Student: The target is Group-specific protein.

Target sequence: MSLVGNLKELQEKAIDEKVLEFASEMEGVITESAVNGYSGYRYQILKENPDKHIMHSKLFVEKLQELMDGVKVEFKGEEKKNILGGSYYEYYIRFSWRD

Starting binder: DKEIVKAINDFVDLFKTVVKKVKTEKKFDRILNVGLKMLTILLRDLAKEMGGKYKFTKKEIKKMTKKGQIRLILKVAKKLPKIAERRLKRLEAQ

The predicted pose of the binder on its target:
């Protein structure tokens, strides 16, 4: 196996581990959101989140979507402006079960 | 086919690693449920490639106790490498 192939395999294992952990946590969180009458939930990926690089990946979101039967899972970036007019982005994962 | 066996063993190792970190029964139950969903997806993809009839349905998962679900994961981990080996022998005999 090439060095690149081995590195990608290690990366996917890290992604799978986080997917299992995060999906387990989110099932509880989105269930409570639904109990309270909401049709969605937004998990903000904070800048200090140690797993932000995993959660930004397309593969992470694809694996989450496959596990969330009937719940739409999307990675979103929103442009925000500070008081001085500078731009910055906030990133989140949106879960929705409306319509 | 060695890649299929490796993928199954890697999944079992992943599940064991995550379960070791869990300290509450409630979190264990959620991890077990999600882990069984991940395994079901893996087995569905393998069934497409092999034509197998092994089923993990939501009805079957709901019928199981926690011990039964753990036993199913362990049984699959033991069974699928053997199935892959049998397929390799058939292909080599051609």
């Amino acid at each position: 196996m090439s060095l690149v192939g081995n590195l990608k395999e290690l990366q996917e294992k890290a992604i799978d581990e986080k997917v299992l952990e995060f999906a387990s946590e989110m099932e509880g969180v989105i269930t409570e959101s639904a109990v309270n009458g909401y049709s969605g939930y937004r998990y903000q990926i904070l800048k200090e989140n140690p797993d932000k690089h995993i959660m930004h990946s397309k593969l992470f979101v694809e694996k989450l979507q496959e596990l969330m039967d009937g719940v739409k899972v999307e990675f979103k970036g929103e442009e925000k402006k500070n008081i001085l007019g500078g731009s910055y982005y906030e990133y989140y994962i949106r879960f929705s079960w409306r319509d | 086919d060695k890649e299929i066996v490796k993928a199954i063993n890697d999944f079992v190792d992943l599940f064991k690693t995550v379960v070791k970190k869990v300290k509450t029964e409630k979190k264990f139950d959620r991890i077990l449920n999600v882990g069984l969903k991940m395994l079901t997806i893996l087995l569905r993809d393998l069934a497409k490639e092999m034509g197998g009839k092994y089923k993990f349905t939501k009805k079957e998962i709901k019928k199981m106790t926690k011990k039964g679900q753990i036993r199913l994961i362990l049984k699959v981990a033991k069974k699928l490498p053997k199935i892959a080996e049998r397929r390799l022998k058939r292909l080599e005999a051609q």

All structures and effects on binding here come from computation rather than experiment.

What does L14A do to the binder?

Tutor: Binder Leu14, in helix 1, rests against target Asp16 and Glu17. The replacement is predicted to be severely damaging, leaving no reliable bound arrangement. Alanine is probably too short to preserve that packing and offers nothing in exchange.

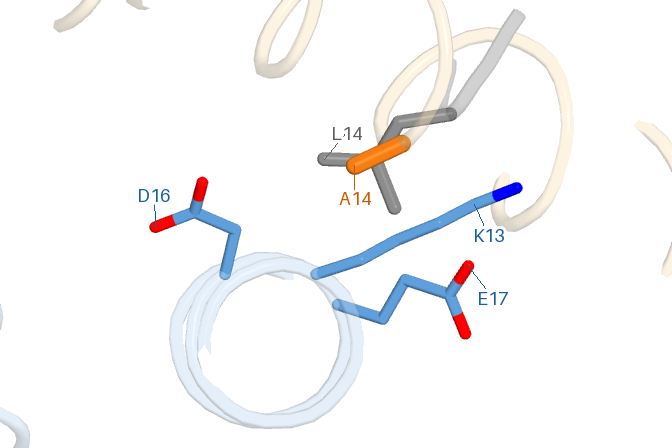
L14A is shown with the old side chain gray, the new one orange, and target Lys13, Asp16 and Glu17 blue. In every panel, a dashed line is a polar contact in that particular model; the text follows the consensus of the predictions, so the two can differ.

Student: What about I41R, in helix 2?

Tutor: Binder Ile41 lies against target Glu66. Arginine here is predicted to be very damaging, and the binder cannot be placed with confidence. Although arginine could pair with glutamate, this spot may favor compact packing against the glutamate's carbon stem.

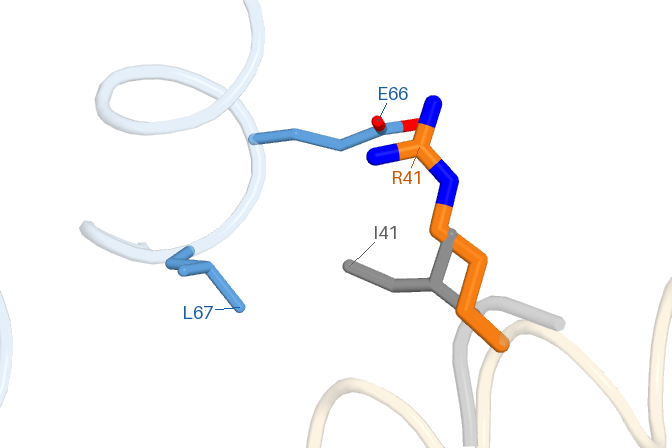
I41R is overlaid on the starting pose beside target Glu66 and Leu67.

Student: And L14V+V34L+M38F?

Tutor: Binder Leu14 meets target Asp16 and Glu17. In binder helix 2, Val34 covers target Leu20, Ala23 and Ser24, while Met38 reaches target Leu20 and Leu67. The prediction is heavily damaging, with no dependable complex. All three stay hydrophobic, so shape may be the problem, though none can be singled out.

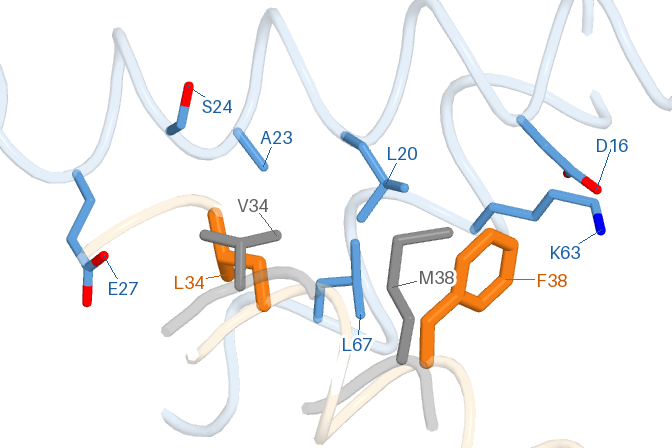
V34L and M38F appear with target residues including Leu20, Ala23, Ser24 and Leu67.

Student: How does L14Y+F15L+I31M fare?

Tutor: Beside Leu14's contacts with target Asp16 and Glu17, binder Phe15 grazes target Leu20 and binder Ile31 presses against it. This mutant is predicted to be strongly damaging. No clear binding geometry emerges, so crowding by tyrosine is only one possibility.

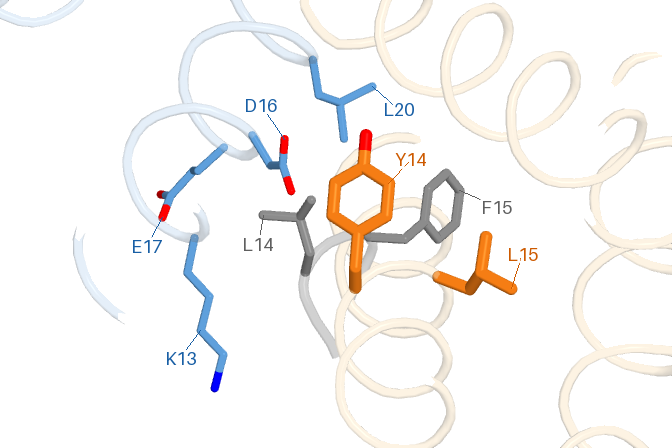
L14Y and F15L are overlaid on the starting pose near target Lys13, Asp16, Glu17 and Leu20.

Student: What happens with K6M+D10E+N33L?

Tutor: Binder Lys6 forms a salt bridge with target Glu9, and binder Asp10 with target Lys13, though each also sits near a like charge. Binder Asn33 has no consistent contact. Together the replacements are predicted to be very damaging, and the binder's placement becomes uncertain. Losing the charge at position 6 may contribute.

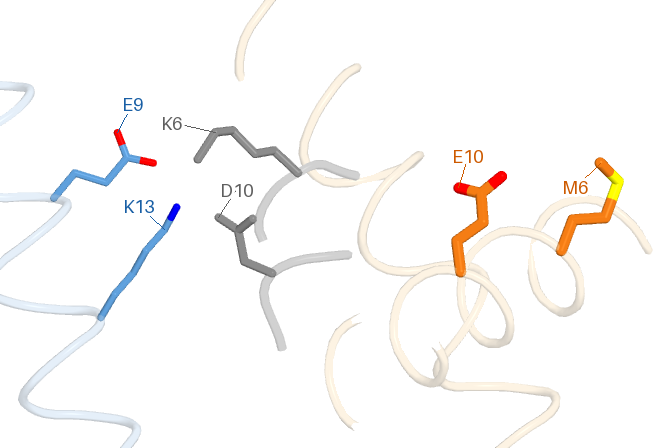
K6M and D10E are superimposed on the starting pose beside target Glu9 and Lys13.

Student: And I31S+I41R?

Tutor: These binder isoleucines touch target Leu20 and Glu66, respectively. A severely damaging effect is predicted, again without a convincing complex. I41R did that alone, so we learn little about serine.

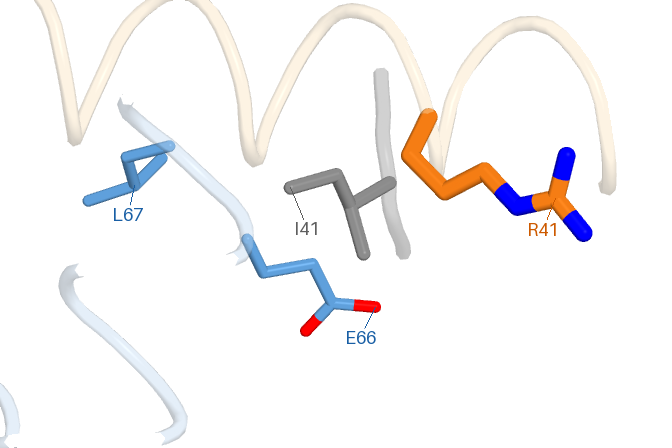
I41R is superimposed on the starting pose near target Glu66 and Leu67.

Student: What does L14N do?

Tutor: It replaces the leucine lying against target Asp16 and Glu17, and is predicted to be highly advantageous. This mutant becomes the parent, the design that further replacements build on and are compared with. Binder Asn14 hydrogen-bonds to both the backbone and side chain of target Lys13 while still touching Glu17. Binder Thr17 now meets target Glu17 too. The like-charge encounters of binder Lys6 and Asp10 disappear, as does Asp10's salt bridge. A small amide probably suits this charged stretch of helix because it adds hydrogen bonds that neither leucine nor alanine can offer.

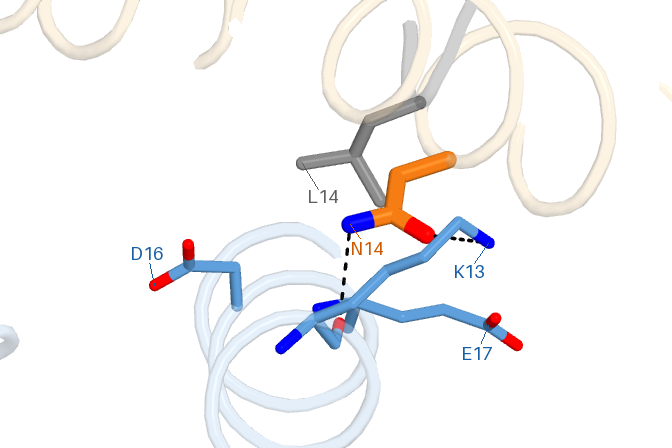
L14N is shown with target Lys13, Asp16 and Glu17.

Student: From that parent, what about D10E+N14L?

Tutor: Binder Asp10 leans on target Lys13, the hydrogen-bond partner of binder Asn14. The pair is predicted to be damaging. Glu10 holds no steady contact, and Leu14 lies against target Asp16, Glu17 and Leu20. The lost hydrogen bonds plausibly matter, but either replacement could be responsible.

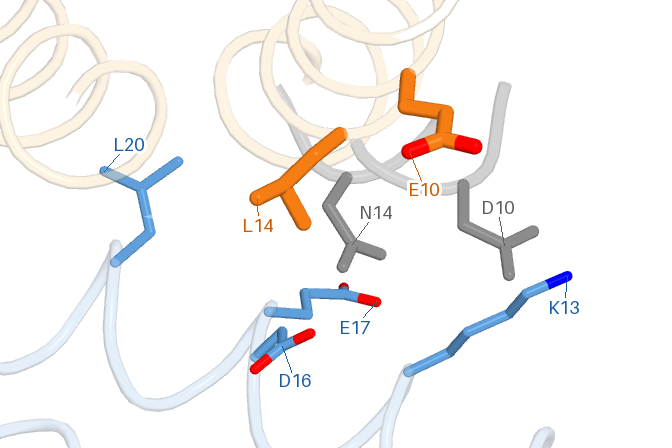
D10E and N14L appear beside target Lys13, Asp16, Glu17 and Leu20.

Student: How about D13Y+V34A?

Tutor: Binder Asp13 touches target Lys13, and binder Val34 sits among target Leu20, Ala23, Ser24 and Glu27. This is predicted to be badly damaging, with no trustworthy pose. Removing an acid beside lysine, shrinking a well-surrounded hydrophobic group, or both could explain it.

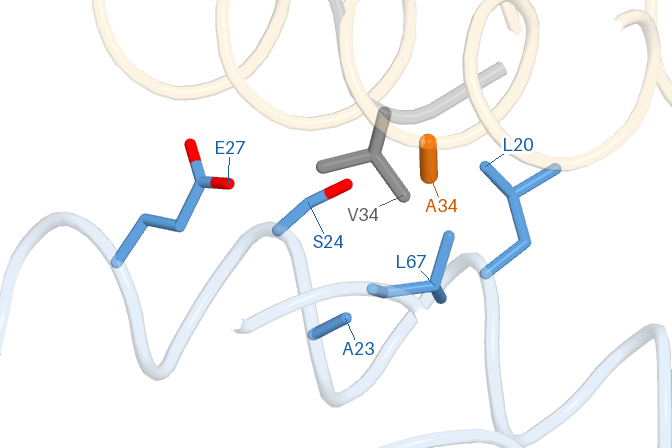
V34A is overlaid on the parent's pose with target Leu20, Ala23, Ser24, Glu27 and Leu67.

Student: And D10E alone?

Tutor: Binder Asp10 rests on target Lys13, and lengthening it is predicted to be damaging. Glu10 keeps that contact but approaches target Glu9, suggesting repulsion, although that approach was absent in D10E+N14L. It also means we cannot blame that double mutant's loss on leucine alone.

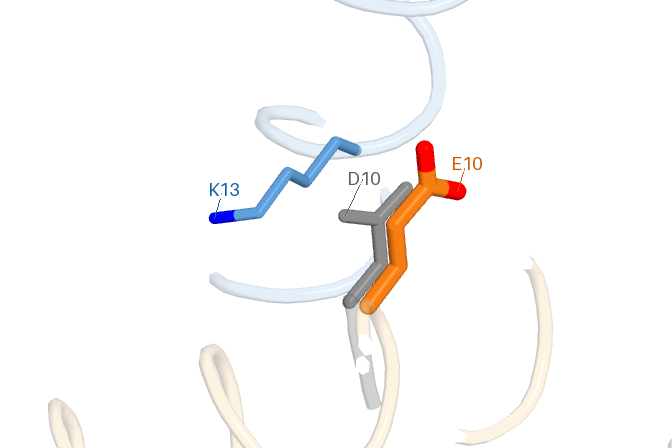
D10E is shown next to target Lys13.

Student: What comes of D13Y+N14Y+N33G?

Tutor: In the parent, Asp13 touches target Lys13, Asn14 hydrogen-bonds to it, and Asn33 hydrogen-bonds to target Glu27. The combination is predicted to be severely damaging, and its docking is unresolved. Lost hydrogen bonds, bulky rings and a helix loosened by glycine are all candidates.

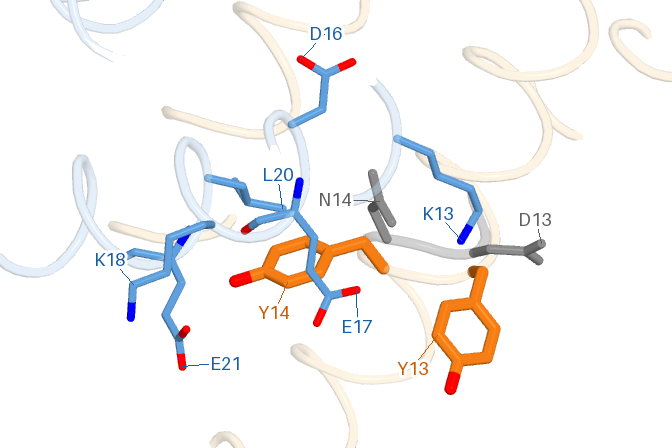
D13Y and N14Y are overlaid on the parent's pose near target residues including Lys13, Asp16 and Glu17.

Student: And K6R+I31V+L46V?

Tutor: Binder Lys6 lies against target Glu9, binder Ile31 now only brushes target Leu20 and Ser24, and binder Leu46 has no regular target contact. The mutant is predicted to be advantageous and becomes the parent. Arg6 keeps the Glu9 contact and adds a hydrogen bond to target Asn6, while Val31 and Val46 behave much like their predecessors. Arginine's longer reach and extra donors may help, but its contribution is not isolated.

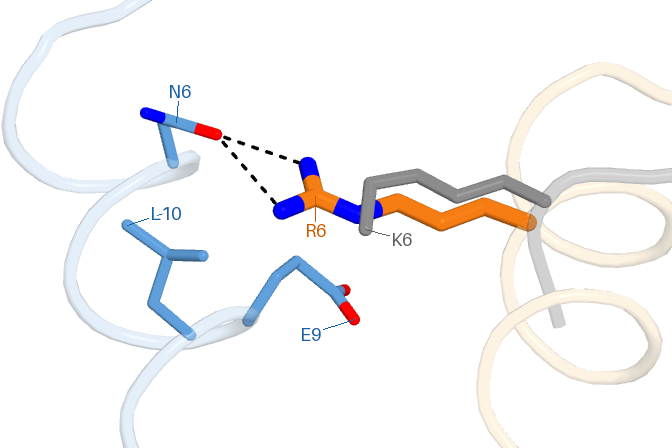
K6R appears with target Asn6, Glu9 and Leu10.

Student: What does G35A change?

Tutor: Binder Gly35, in helix 2, skims target Leu20. Alanine is predicted to be tolerated, with essentially no change, so the parent stays. Its contact is equally faint, suggesting that the methyl group adds little useful packing.

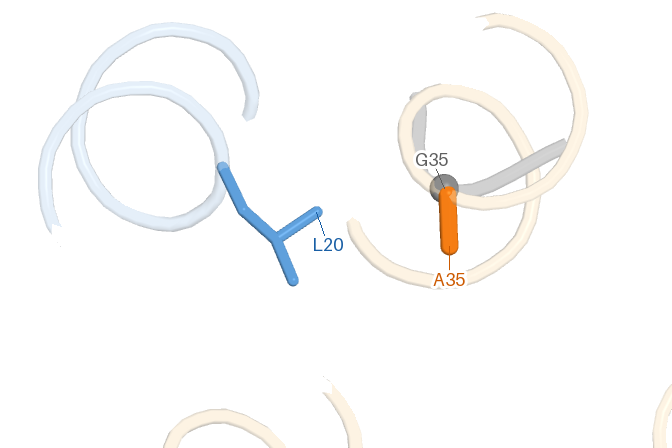
G35A is shown beside target Leu20.

Student: How does N14T+T17K+L72A do?

Tutor: Binder Asn14 hydrogen-bonds to target Lys13 and, like binder Thr17, touches target Glu17. Leu72, in binder helix 3, has no stable target contact. The predicted effect is damaging. Thr14 still meets Glu17 but lacks the hydrogen bonds. Binder Lys17 gains a salt bridge to Glu17, and binder Val31 and Val34 gain packing with target Leu20 and Leu67, respectively. Those gains may not repay the lost bonds, or Ala72 may weaken the binder's fold.

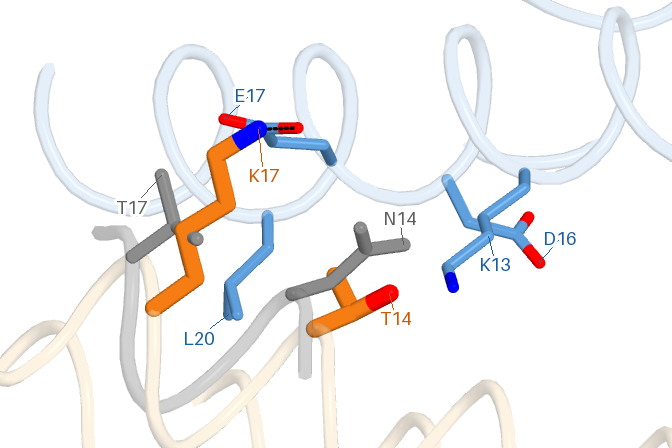
N14T and T17K appear with target Lys13, Asp16, Glu17 and Leu20.

Student: What about F15V+V18Q+I41H?

Tutor: Binder Phe15 and Val18 both contact target Leu20, Val18 also meets target Glu21, and binder Ile41 meets target Glu66. This mutant is predicted to be strongly damaging. Gln18 and His41 keep the same neighbors, but Val15 hardly reaches Leu20. Binder Asn14 moves its backbone hydrogen bond from target Lys13 to Asp16 and now touches Leu20, while binder Arg6 loses target Asn6 and Glu9. Poorer hydrophobic cover around Leu20 may let helix 1 slip.

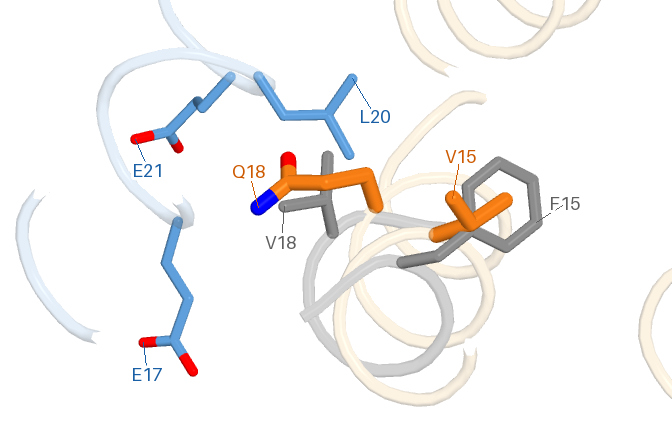
F15V and V18Q are shown with target Glu17, Leu20 and Glu21.

Student: And K16E+Q69G?

Tutor: Neither binder Lys16, in helix 1, nor Gln69, in helix 3, consistently touches the target. The pair is predicted to be advantageous and is carried into the parent. The new residues make no steady contact either, though binder Val31 settles against target Leu20. The contacts do not really explain this gain.

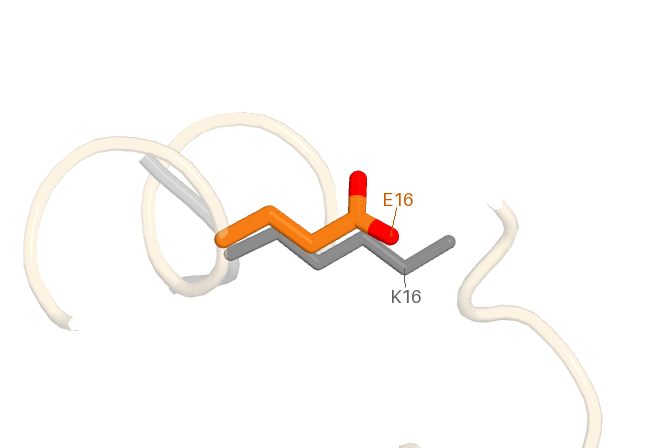
K16E is shown with no target residue near enough to draw.

Student: What happens with M38V?

Tutor: Binder Met38 spans target Asp16, Val19, Leu20 and Leu67. Valine is predicted to be very damaging. It reaches only Leu67, and contacts also vanish between binder Arg6 and target Asn6 and Glu9, and between binder Asp13 and target Lys13. Methionine's long, flexible chain probably fills this largely hydrophobic patch and steadies the wider interface in a way that a short, branched one cannot.

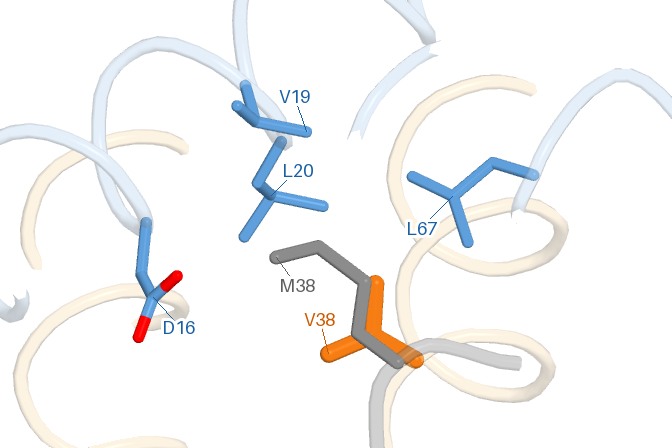
M38V appears among target Asp16, Val19, Leu20 and Leu67.

Student: And R6K+N14L+V34I?

Tutor: Binder Arg6 hydrogen-bonds to target Asn6 and pairs with Glu9, binder Asn14 bonds to target Lys13, and binder Val34 covers target Leu20, Ala23 and Ser24. This set is predicted to be damaging. Lys6 keeps the salt bridge but sits near positive Lys13, Leu14 packs without hydrogen bonds, and Ile34 additionally reaches target Leu67. Binder Lys21 gains a salt bridge to target Glu17, but binder Lys37 loses one to target Glu27, and binder Asp13 and Thr17 lose contacts. Extra hydrophobic packing seemingly fails to replace the polar interactions.

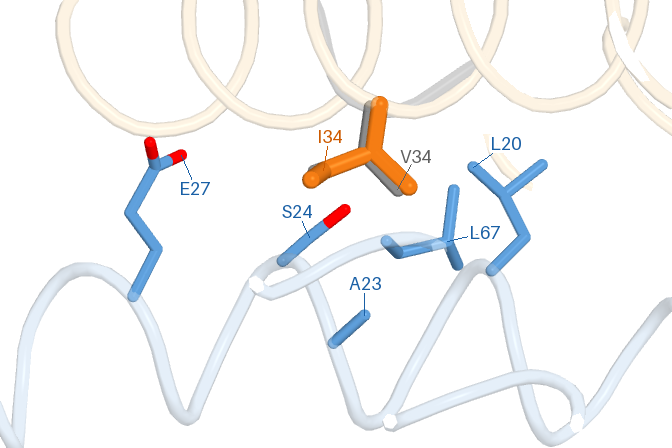
V34I is shown with target Leu20, Ala23, Ser24, Glu27 and Leu67.

Student: How about F15V+V18L+R30Y?

Tutor: Binder Phe15 lightly touches target Leu20, binder Val18 meets target Leu20 and Glu21, and binder Arg30 lies over target Gly28. A severely damaging result is predicted, with no well-defined complex to interpret. Both mutants containing F15V fare poorly, but both also replace Val18, so the cause stays open.

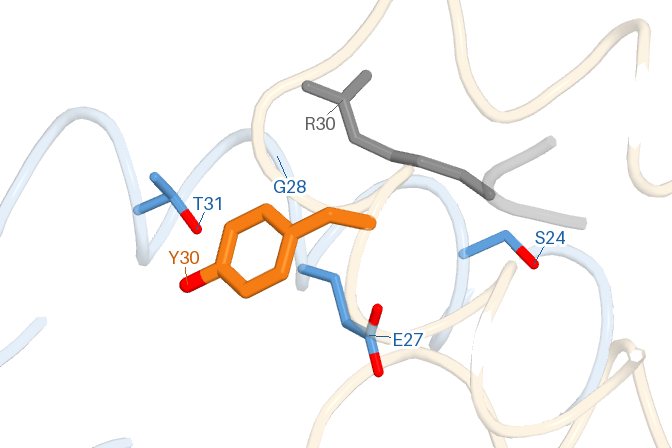
R30Y is overlaid on the parent's pose near target Ser24, Glu27, Gly28 and Thr31.

Student: Which design comes out best?

Tutor: The parent carrying K6R+L14N+K16E+I31V+L46V+Q69G. Together these are predicted to be highly advantageous over the start, and the interface is modelled with confidence.

Final binder: DKEIVRAINDFVDNFETVVKKVKTEKKFDRVLNVGLKMLTILLRDVAKEMGGKYKFTKKEIKKMTKKGGIRLILKVAKKLPKIAERRLKRLEAQ

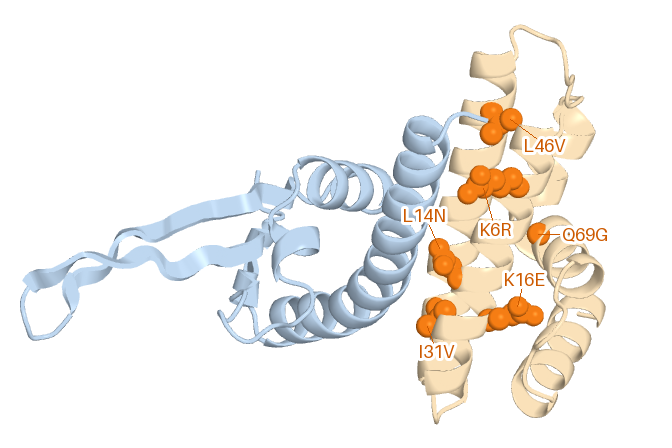
The final complex shows the target in pale blue and the binder in pale orange, with side chains that differ from the start as orange spheres.

Student: So what does this target want from a binder?

Tutor: The predictions favor a closely fitted hydrophobic center with polar partners around it. In the center, they favor a long, flexible methionine at binder position 38, reaching target Val19, Leu20 and Leu67. The best design also surrounds Leu20 with compact valines at binder positions 18, 31 and 34, and keeps Ile41 against target Glu66.

On the polar side, the clearest preference is asparagine at binder position 14, hydrogen-bonding to target Lys13, with aspartate preferred to glutamate at position 10. Binder Arg6, Asp13, Lys21 and Lys37 pair with target Glu9, Lys13, Glu21 and Glu27, respectively, although their separate contributions are untested.

The predictions argue against alanine at 14, valine at 38 and arginine at 41. Tyrosines at 13 or 14 and replacements of Phe15 or Val18 also look unfavorable, but that evidence comes only from combined mutants.